# Recognition of a Photorhabdus protein by an antibody Fv

The target was a protein, or possibly one domain of it, encoded in genome segment 17/17 of Photorhabdus luminescens subsp. laumondii TTO1.

Target sequence: MINEQDIYERIKQVLANAPRNQYTAELHLQMIKYADELKNITAKDFCEGVGLTQSFGTEFSKMRNLTQRLKTAGLNTDLL

Starting antibody Fv: VH: QVQLVQSGAEVKKPGSSVKVSCKASGGTSIYSAVGWVRQAPGQGLEWMGVIKLINGAADYPQRFQGRVTITADESTATAYMELRSLRSDDTAVYYCARTPENNVGPDIYAYWGQGTLVTVSS VL: DIQMTQSPSSLSASVGDRVTITCRASDMVYRFLNWYQHKPGEAPKLLIYSASYLQTGVPSRFSGSGSGTDFTLTINNLQPEDFATYYCQQDYSEYISFGGGTKVEIK

Co-folded model of the target and the binder:
């Protein structure tokens, strides 16, 4: 299991490489991809770790809460 | 804090090119982006483009596509904006701007250079 | 491209007044909206990011609100140093754009 600092660095790289018009979509996908690994992380710590403004804290909570239902519906987070 | 220092004012003839430099100090990050914004006399702020430092990808508005090139040299912490085929209506103050070190997100321009006046006259 | 329309283009107000400036995007920008202050002879200064978050060092008399397409910058208790032109800027699209500016003049 990778640690949370490694996850933040991976997310930073994906976001920095994302086309500008895909930034929000990519951010949401990354939150879903790592929801299980970050289940005990506060929205504040997530934003600080990735380097996001705190305005994204609510989005992190939403994506994490949605992930189990998406997985039950067939989403494979390893492919994200 | 990050400080941005731009190259000095320039006077150019129509048809020529100008290259403005923007050197960062006080810590840099590959996760930042550097944007370029100009203001012509009596006009508002006009975005000219941006470069992502992590991969060198640049984006330009359609009106500047083909005339502007934005580059960066990581080893010197310096970004450059080159504007070609200058016209008199390119007379403006040109600013570089940078996103925060820990903000890999949208283009929130928290740090600004002092501006470079480029005058284009025959 | 997303066009940003600011209103009014200029206004005059007295010290102590409450000033409201609006910004409308031609398409959805969610909360990807920033506000800048620009004084003659100075570089622009970030005031508000992500629609409503106050940048460090900015006085609390400045506030931002809105989401989607309609946004507002409010200056409470207007001070002489608030004489400036104010710009909104969206950073949702791959093509960033600024509003046309609102010049605030203090009597």
């Amino acid at each position: 299991m990778i640690n949370e600092q490694d996850i933040y660095e991976r997310i930073k790289q994906v976001l920095a490489n994302a086309p500008r018009n895909q930034y929000t979509a990519e951010l949401h996908l990354q939150m879903i991809k790592y929801a299980d690994e970050l289940k005990n992380i506060t929205a504040k710590d997530f934003c600080e770790g990735v380097g996001l403004t705190q305005s994204f804290g609510t989005e992190f909570s939403k994506m994490r809460n949605l992930t189990q239902r998406l997985k039950t519906a067939g989403l494979n987070t390893d492919l994200l | 804090q990050v400080q941005l220092v731009q190259s000095g004012a320039e006077v150019k003839k129509p048809g020529s090119s100008v290259k403005v430099s923007c050197k960062a100090s006080g810590g840099t990050s590959i996760y930042s982006a550097v944007g370029w914004v100009r203001q012509a006399p009596g006009q508002g702020l006009e975005w000219m483009g941006v470069i992502k430092l992590i991969n060198g990808a640049a984006d330009y508005p359609q009106r500047f596509q083909g005339r502007v090139t934005i580059t960066a040299d990581e080893s010197t912490a310096t970004a450059y904006m080159e504007l070609r085929s200058l016209r008199s209506d390119d007379t403006a103050v040109y600013y570089c701007a940078r996103t925060p070190e820990n903000n890999v997100g949208p283009d929130i321009y928290a740090y600004w250079g002092q501006g470079t006046l480029v005058t284009v006259s025959s | 491209d997303i066009q940003m329309t600011q209103s009014p283009s200029s206004l005059s107000a007295s010290v102590g007044d409450r000033v409201t400036i609006t910004c409308r995007a031609s398409d959805m920008v969610y909360r990807f909206l920033n506000w800048y202050q620009h004084k003659p002879g100075e570089a622009p200064k970030l005031l508000i990011y992500s629609a409503s978050y106050l940048q460090t060092g900015v006085p609390s008399r400045f506030s931002g609100s809105g989401s989607g397409t309609d946004f507002t910058l409010t200056i409470n208790n207007l001070q002489p140093e608030d004489f400036a032109t104010y710009y909104c800027q969206q950073d949702y699209s791959e093509y960033i754009s600024f509003g046309g500016g609102t010049k605030v003049e203090i009597k």

Residues are numbered sequentially along each chain; H: and L: mark the antibody's heavy and light chains, and unprefixed residues belong to the target. All structures and binding effects described here were predicted by computation, and none was measured.

In the starting design, H:Tyr31, H:Ile54 and H:Asn55 lay along the target helix running from Glu9 to Asn17. CDR-H3 reached Lys12, Leu15 and Tyr23, paired its backbone with Gly51, and formed a salt bridge from H:Asp107 to Arg20. The light chain covered Tyr23, Thr24 and the stretch from Thr53 to Phe56. Each mutant was compared with the reference, the best design up to that point, beginning with this one.

1. Phenylalanine was put in place of L:Arg31, a CDR-L1 residue with no steady target contact. The replacement was predicted to strengthen binding, and the mutant became the reference. The new ring packed against Ser55 and Phe56, probably covering an aromatic patch that the flexible, charged arginine had left unused.

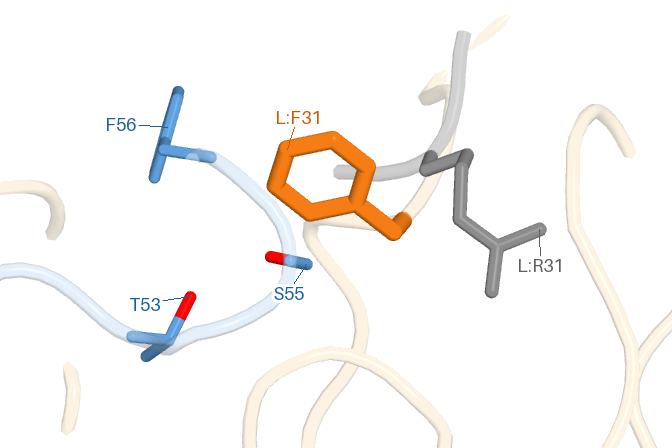
Phenylalanine in place of L:Arg31 near Thr53, Ser55 and Phe56, with the old side chain gray, the new one orange and target residues blue. Each close-up shows one of several predicted models, with close polar atoms joined by dashes; only those that persist from model to model count as bonds in the text.

2. H:Asn55, in CDR-H2, was hydrogen-bonded to Asn17. With glutamate in its place, the mutant ranked far worse and was set aside. No reliable binding arrangement emerged. Glutamate is longer and cannot donate a side-chain hydrogen bond, so it may have been a poor match for Asn17.

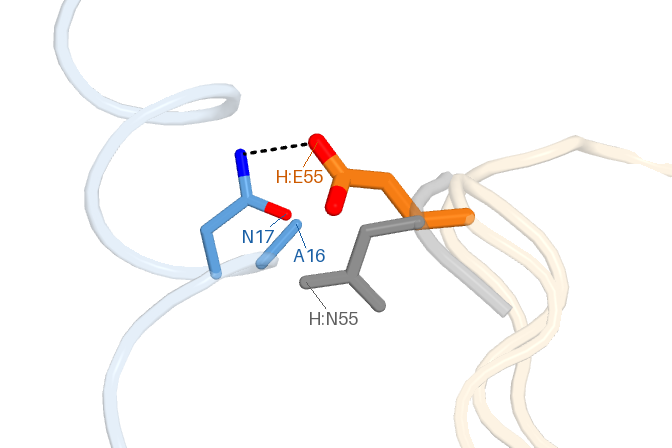
Glutamate in place of H:Asn55, with Ala16 and Asn17.

3. The same partner of Asn17 was changed again, with tyrosine in place of H:Asn55. This was computed to be strongly unfavorable, and the complex could not be modelled with confidence. That both an acid and an aromatic fared badly suggested a need for a compact amide here, so asparagine stayed.

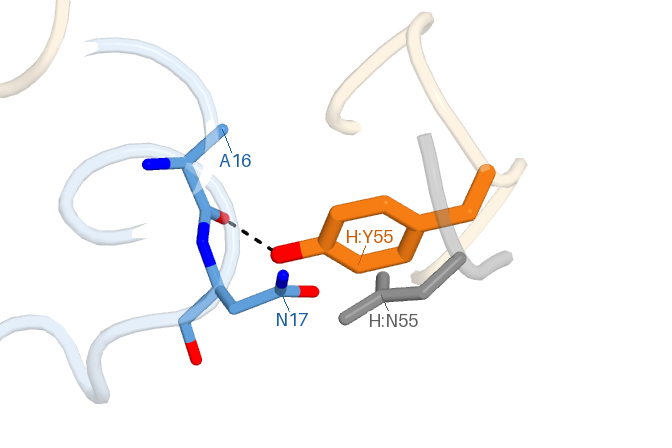
Tyrosine in place of H:Asn55, with Ala16 and Asn17.

4. Tyrosine was introduced in place of H:Lys52, which reached from CDR-H2 to hydrogen-bond with the backbone of Ala16 and Ala18. The mutant was a far poorer predicted binder and was dropped. Its placement on the target was uncertain. Backbone carbonyls at the end of a helix welcome a flexible, positively charged donor, a role that a rigid ring probably could not fill.

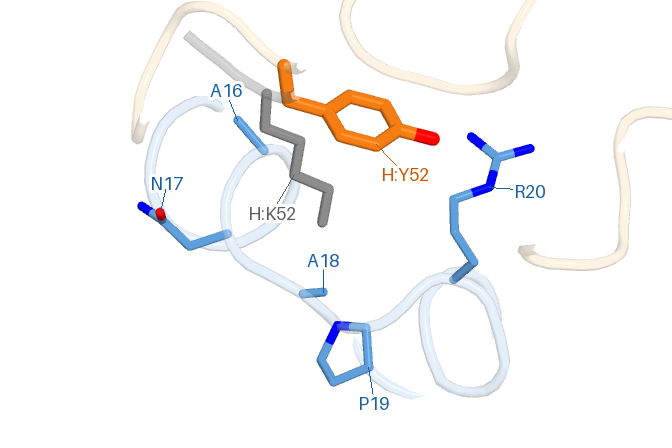
Tyrosine in place of H:Lys52, beside the target segment from Ala16 to Arg20.

5. This mutant combined tyrosine in place of H:Val104, leucine in place of H:Pro106 and aspartate in place of L:Glu94. The valine had packed against Lys12 and Leu15, the proline against Tyr23, and the glutamate had touched and hydrogen-bonded to Arg20 and Asn21. The set was predicted to weaken binding greatly and was not kept. No dependable structure resulted. Crowding at the valine's site was plausible, but no single replacement could be blamed.

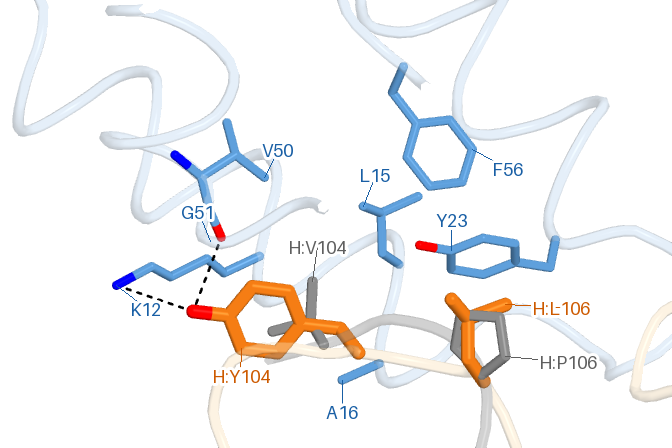
Tyrosine in place of H:Val104 and leucine in place of H:Pro106, with Lys12, Leu15, Tyr23 and Phe56.

6. Glycine was tried in place of H:Asn103, a CDR-H3 residue that only grazed Gly51. Predicted binding was essentially unchanged, and the reference stood. Glycine grazed Gly51 too, although some light-chain contacts with Arg20, Asn21 and Tyr23 disappeared. The asparagine side chain had apparently contributed little.

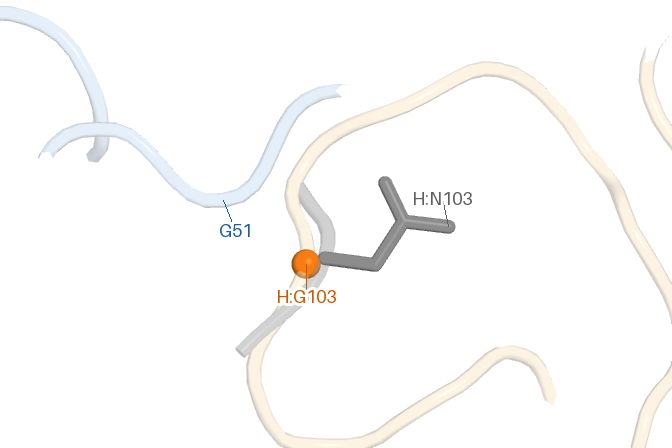
Glycine in place of H:Asn103, with Gly51.

7. Leucine was put in place of both H:Asn103, lightly touching Gly51, and H:Ala110, which had no steady target contact. The mutant ranked better, and both replacements were carried forward. H:Leu103 packed along Gly51, Leu52 and Thr53, while H:Leu110 stayed clear of the target. H:Tyr31 gained a hydrogen bond to Gln13, and some packing elsewhere was lost. Nonpolar coverage of the target loop was a likely benefit, though the two leucines were not assessed separately.

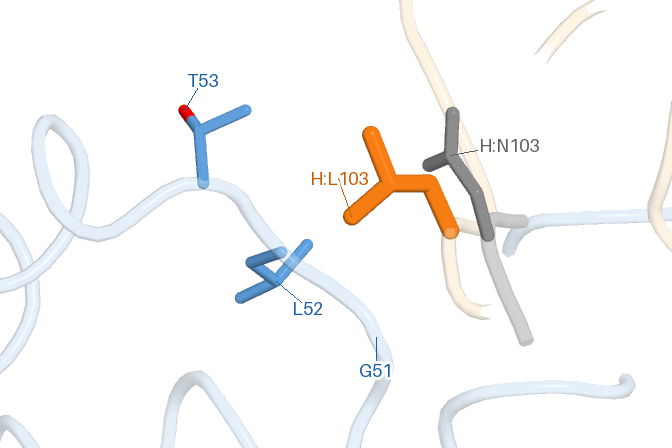
Leucine in place of H:Asn103, with Gly51, Leu52 and Thr53.

8. L:Ser93, in CDR-L3, made only marginal contact with Arg20. With glycine in its place, the mutant ranked about the same and was not adopted. The marginal contact persisted, while H:Val50 ceased to pack against Arg20. The serine hydroxyl seemed dispensable in this setting.

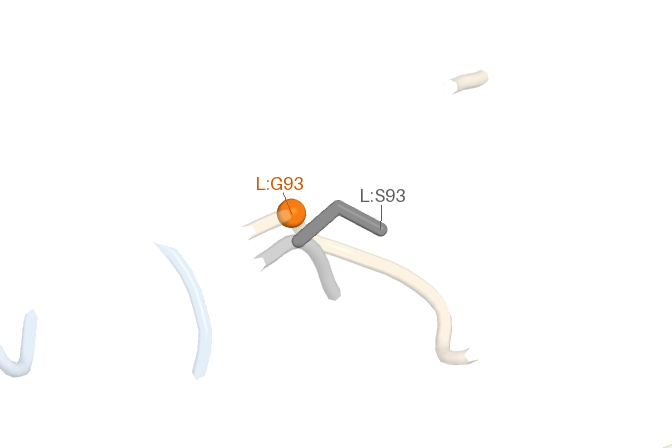
Glycine in place of L:Ser93, with no target residue near enough to be drawn.

9. Threonine was put in place of both H:Tyr31 and H:Ile108, and glutamate in place of L:Tyr92. H:Tyr31 had hydrogen-bonded to Glu9 and Gln13 and packed against Lys12 and Ala16; H:Ile108 had only brushed Thr53, and L:Tyr92 Thr24. The combination was computed to be highly unfavorable and was discarded. It gave no trustworthy model of the complex. Losing the tyrosine's reach along the helix may have mattered, but so may either accompanying replacement.

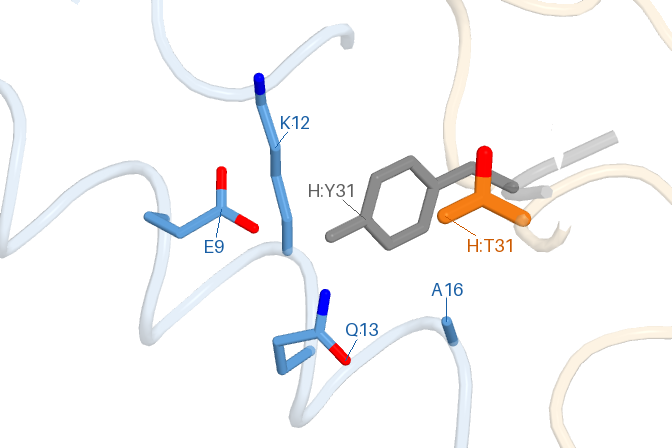
Threonine in place of H:Tyr31, with Glu9, Lys12, Gln13 and Ala16.

10. Arginine was tested in place of H:Lys52, the donor to the backbone of Ala16 and Ala18. The computed effect was neutral, leaving the reference as it was. The arginine lay near the like charge of Arg20 without those hydrogen bonds. Arg20 gained light-chain contacts and lost heavy-chain ones, and H:Pro106 slipped off Tyr23. Gains and losses may have balanced, with a flexible cation tolerated where tyrosine had not been.

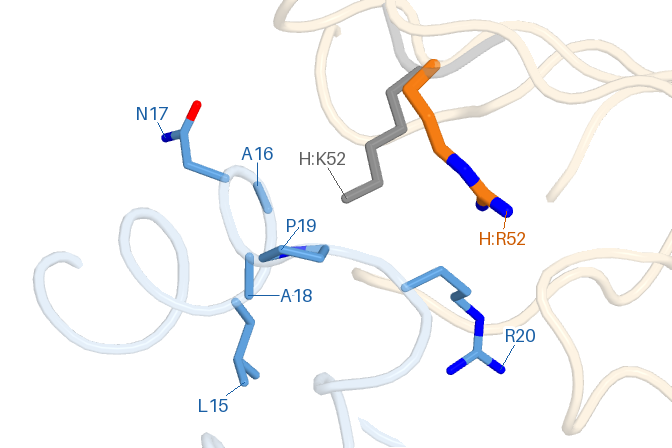
Arginine in place of H:Lys52, beside the target segment from Leu15 to Arg20.

11. Arginine in place of H:Lys52 was combined with leucine in place of H:Pro106 and tyrosine in place of L:Asp91. The lysine had bonded to the Ala16 and Ala18 backbone, the proline had rested on Tyr23, and the aspartate had no steady target contact. This mutant was a better predicted binder and became the reference. H:Arg52 kept the backbone bonds despite the nearby Arg20, H:Leu106 packed against Tyr23, Leu52 and Phe56, and L:Tyr91 just reached Arg20. Since arginine alone had been neutral, the leucine's broader hydrophobic contact was an attractive explanation, though its effect was not isolated.

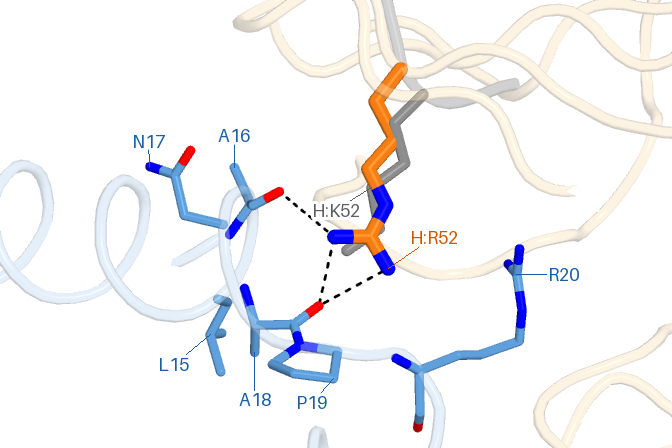
Arginine in place of H:Lys52, with nearby Ala16, Ala18 and Arg20.

12. Valine was put in place of L:Ile96, a CDR-L3 residue at the fringe of Arg20. The ranking hardly moved, and isoleucine was retained. Valine made similarly faint contact. L:Ser93 gained a backbone hydrogen bond to Arg20, while the backbone bonds of H:Arg52 and a salt bridge from H:Asp59 to Arg20 were lost. This region appeared to allow several comparable arrangements.

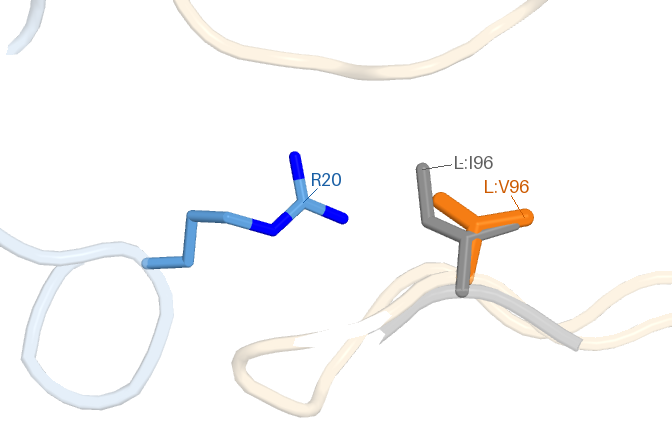
Valine in place of L:Ile96, with Arg20.

13. H:Leu103 packed against Leu52 and Thr53. Alanine in its place was predicted to weaken binding, so leucine stayed. The alanine formed a backbone hydrogen bond with Gly51, and H:Val104 and H:Arg52 picked up contacts, but these apparently did not make up for the lost packing. This single replacement supported the value of a larger nonpolar side chain at position 103.

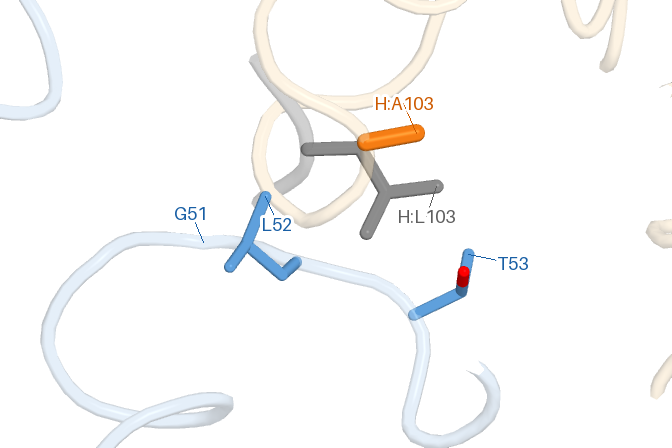
Alanine in place of H:Leu103, with Gly51, Leu52 and Thr53.

14. Lysine in place of H:Arg52 and aspartate in place of L:Tyr91 restored two original residues, alongside leucine in place of L:Phe32. The arginine had bonded to the Ala16 and Ala18 backbone, the tyrosine had skimmed Arg20, and the phenylalanine had packed against Phe56. The mutant ranked far worse and was abandoned. Lysine bonded only to Ala18, and L:Leu32 still touched Phe56. L:Asp91 formed a salt bridge to Arg20, but H:Asp59 lost its own, and H:Leu106 lost contact with Phe56. Poorer packing around Phe56 was one possible cause among several.

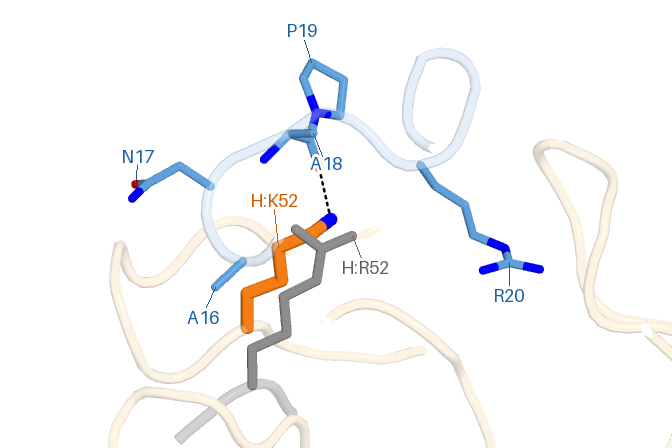
Lysine in place of H:Arg52, beside the target segment from Ala16 to Arg20.

15. Lysine was introduced in place of H:Ile108, which lay in CDR-H3 in slight contact with Thr53. Binding was predicted to weaken sharply, and the replacement was rejected. The lysine made no steady target contact, and so small a change at the interface did not explain the result. The isoleucine may have supported the loop from within, where a charge would be costly.

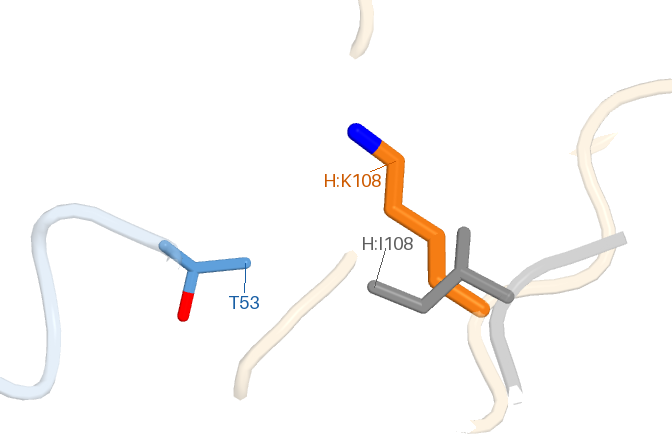
Lysine in place of H:Ile108, with Thr53.

16. Glycine in place of L:Ser93, still only at the edge of Arg20, was examined again in the current reference. This time the replacement was computed to be favorable, and it was carried forward. Glycine made faint contact with Arg20 and Asn21, too little to account for the gain. Its backbone freedom may have become useful once neighbors such as L:Tyr91 had changed.

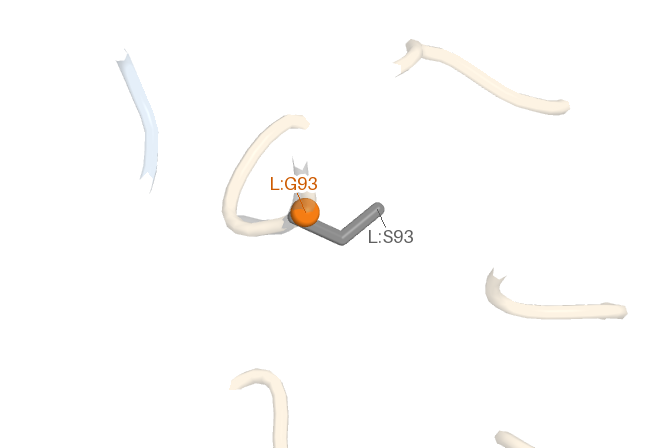
Glycine in place of L:Ser93, with no target residue within drawing distance.

17. Glutamate in place of H:Leu106 was paired with asparagine in place of L:Phe31. The leucine had packed against Tyr23, Leu52 and Phe56, and the phenylalanine against Ser55 and Phe56. The result was a poorer predicted binder, which was not kept. H:Glu106 still touched Tyr23 and Phe56 and hydrogen-bonded to Thr53, but left Leu52; L:Asn31 scarcely reached Ser55. The new polar bonds probably could not repay the burial of a charge and the loss of hydrophobic cover, although each replacement's share was unknown.

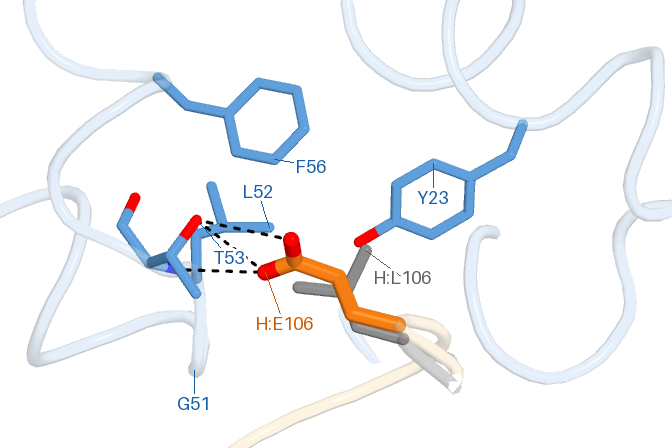
Glutamate in place of H:Leu106, with Tyr23, Leu52, Thr53 and Phe56.

18. Aspartate was put in place of H:Gly105, which brushed Tyr23, and phenylalanine in place of L:Tyr49, a framework residue packed against Thr53. The mutant ranked worse, and the reference was retained. L:Phe49 preserved the packing, while H:Asp105 lay loosely near Leu15, Arg20 and Tyr23 without forming a salt bridge. Arg20 exchanged packing with L:Ile96 for packing with H:Asp59. An unpaired charge or a stiffer loop could have been responsible, but the missing tyrosine hydroxyl could not be ruled out.

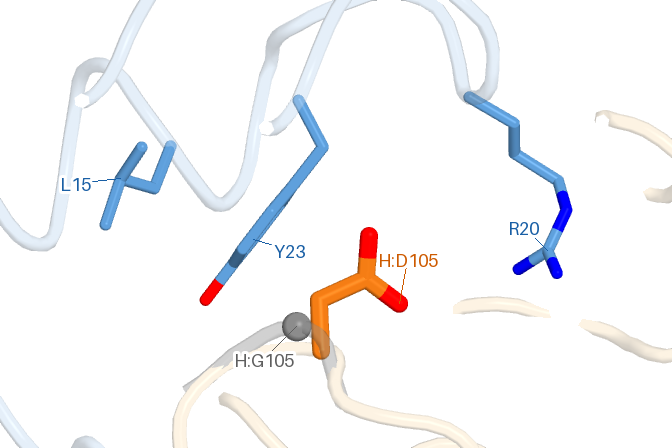
Aspartate in place of H:Gly105, with Leu15, Arg20 and Tyr23.

The best design overall was mutant 16, which ranked far better than the start and had a confidently modelled interface. It carried H:Arg52, H:Leu103, H:Leu106, H:Leu110, L:Phe31, L:Tyr91 and L:Gly93.

Final antibody Fv: VH: QVQLVQSGAEVKKPGSSVKVSCKASGGTSIYSAVGWVRQAPGQGLEWMGVIRLINGAADYPQRFQGRVTITADESTATAYMELRSLRSDDTAVYYCARTPENLVGLDIYLYWGQGTLVTVSS VL: DIQMTQSPSSLSASVGDRVTITCRASDMVYFFLNWYQHKPGEAPKLLIYSASYLQTGVPSRFSGSGSGTDFTLTINNLQPEDFATYYCQQYYGEYISFGGGTKVEIK

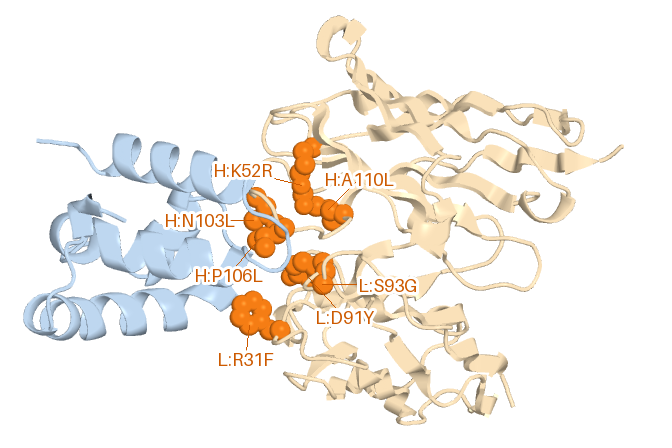
The whole final complex, with the target pale blue, the binder pale orange and side chains that differ from the start as orange spheres.

The predictions favored nonpolar coverage of the surface formed by Tyr23 and Gly51 through Phe56: leucines at H:103 and H:106, and aromatic rings at L:31 and L:32. Single replacements supported L:Phe31 and H:Leu103, whereas the evidence for H:Leu106 and L:Phe32 came from combinations. L:Tyr49, L:Ser50 and L:Tyr53 completed this side, contacting Thr53 through Ser55.

Along the helix from Glu9 to Asn17, the favored design kept H:Tyr31 for both hydrogen bonding and packing, the compact H:Val104 and H:Ile54 for nonpolar contact, and the amide of H:Asn55 opposite Asn17. Position H:52 accepted lysine or arginine, although the final model did not retain its backbone bonds. Arg20 was met by the acids H:Asp59 and H:Asp107 and by CDR-L3, where glycine at L:93 helped only in the later background.

The predictions argued against glutamate or tyrosine at H:55, tyrosine at H:52, alanine at H:103 and lysine at H:108, and less directly against acids at H:105 and H:106. Mutants that gained a hydrogen bond or salt bridge while giving up hydrophobic packing around Leu52 and Phe56 tended to be poorer predicted binders.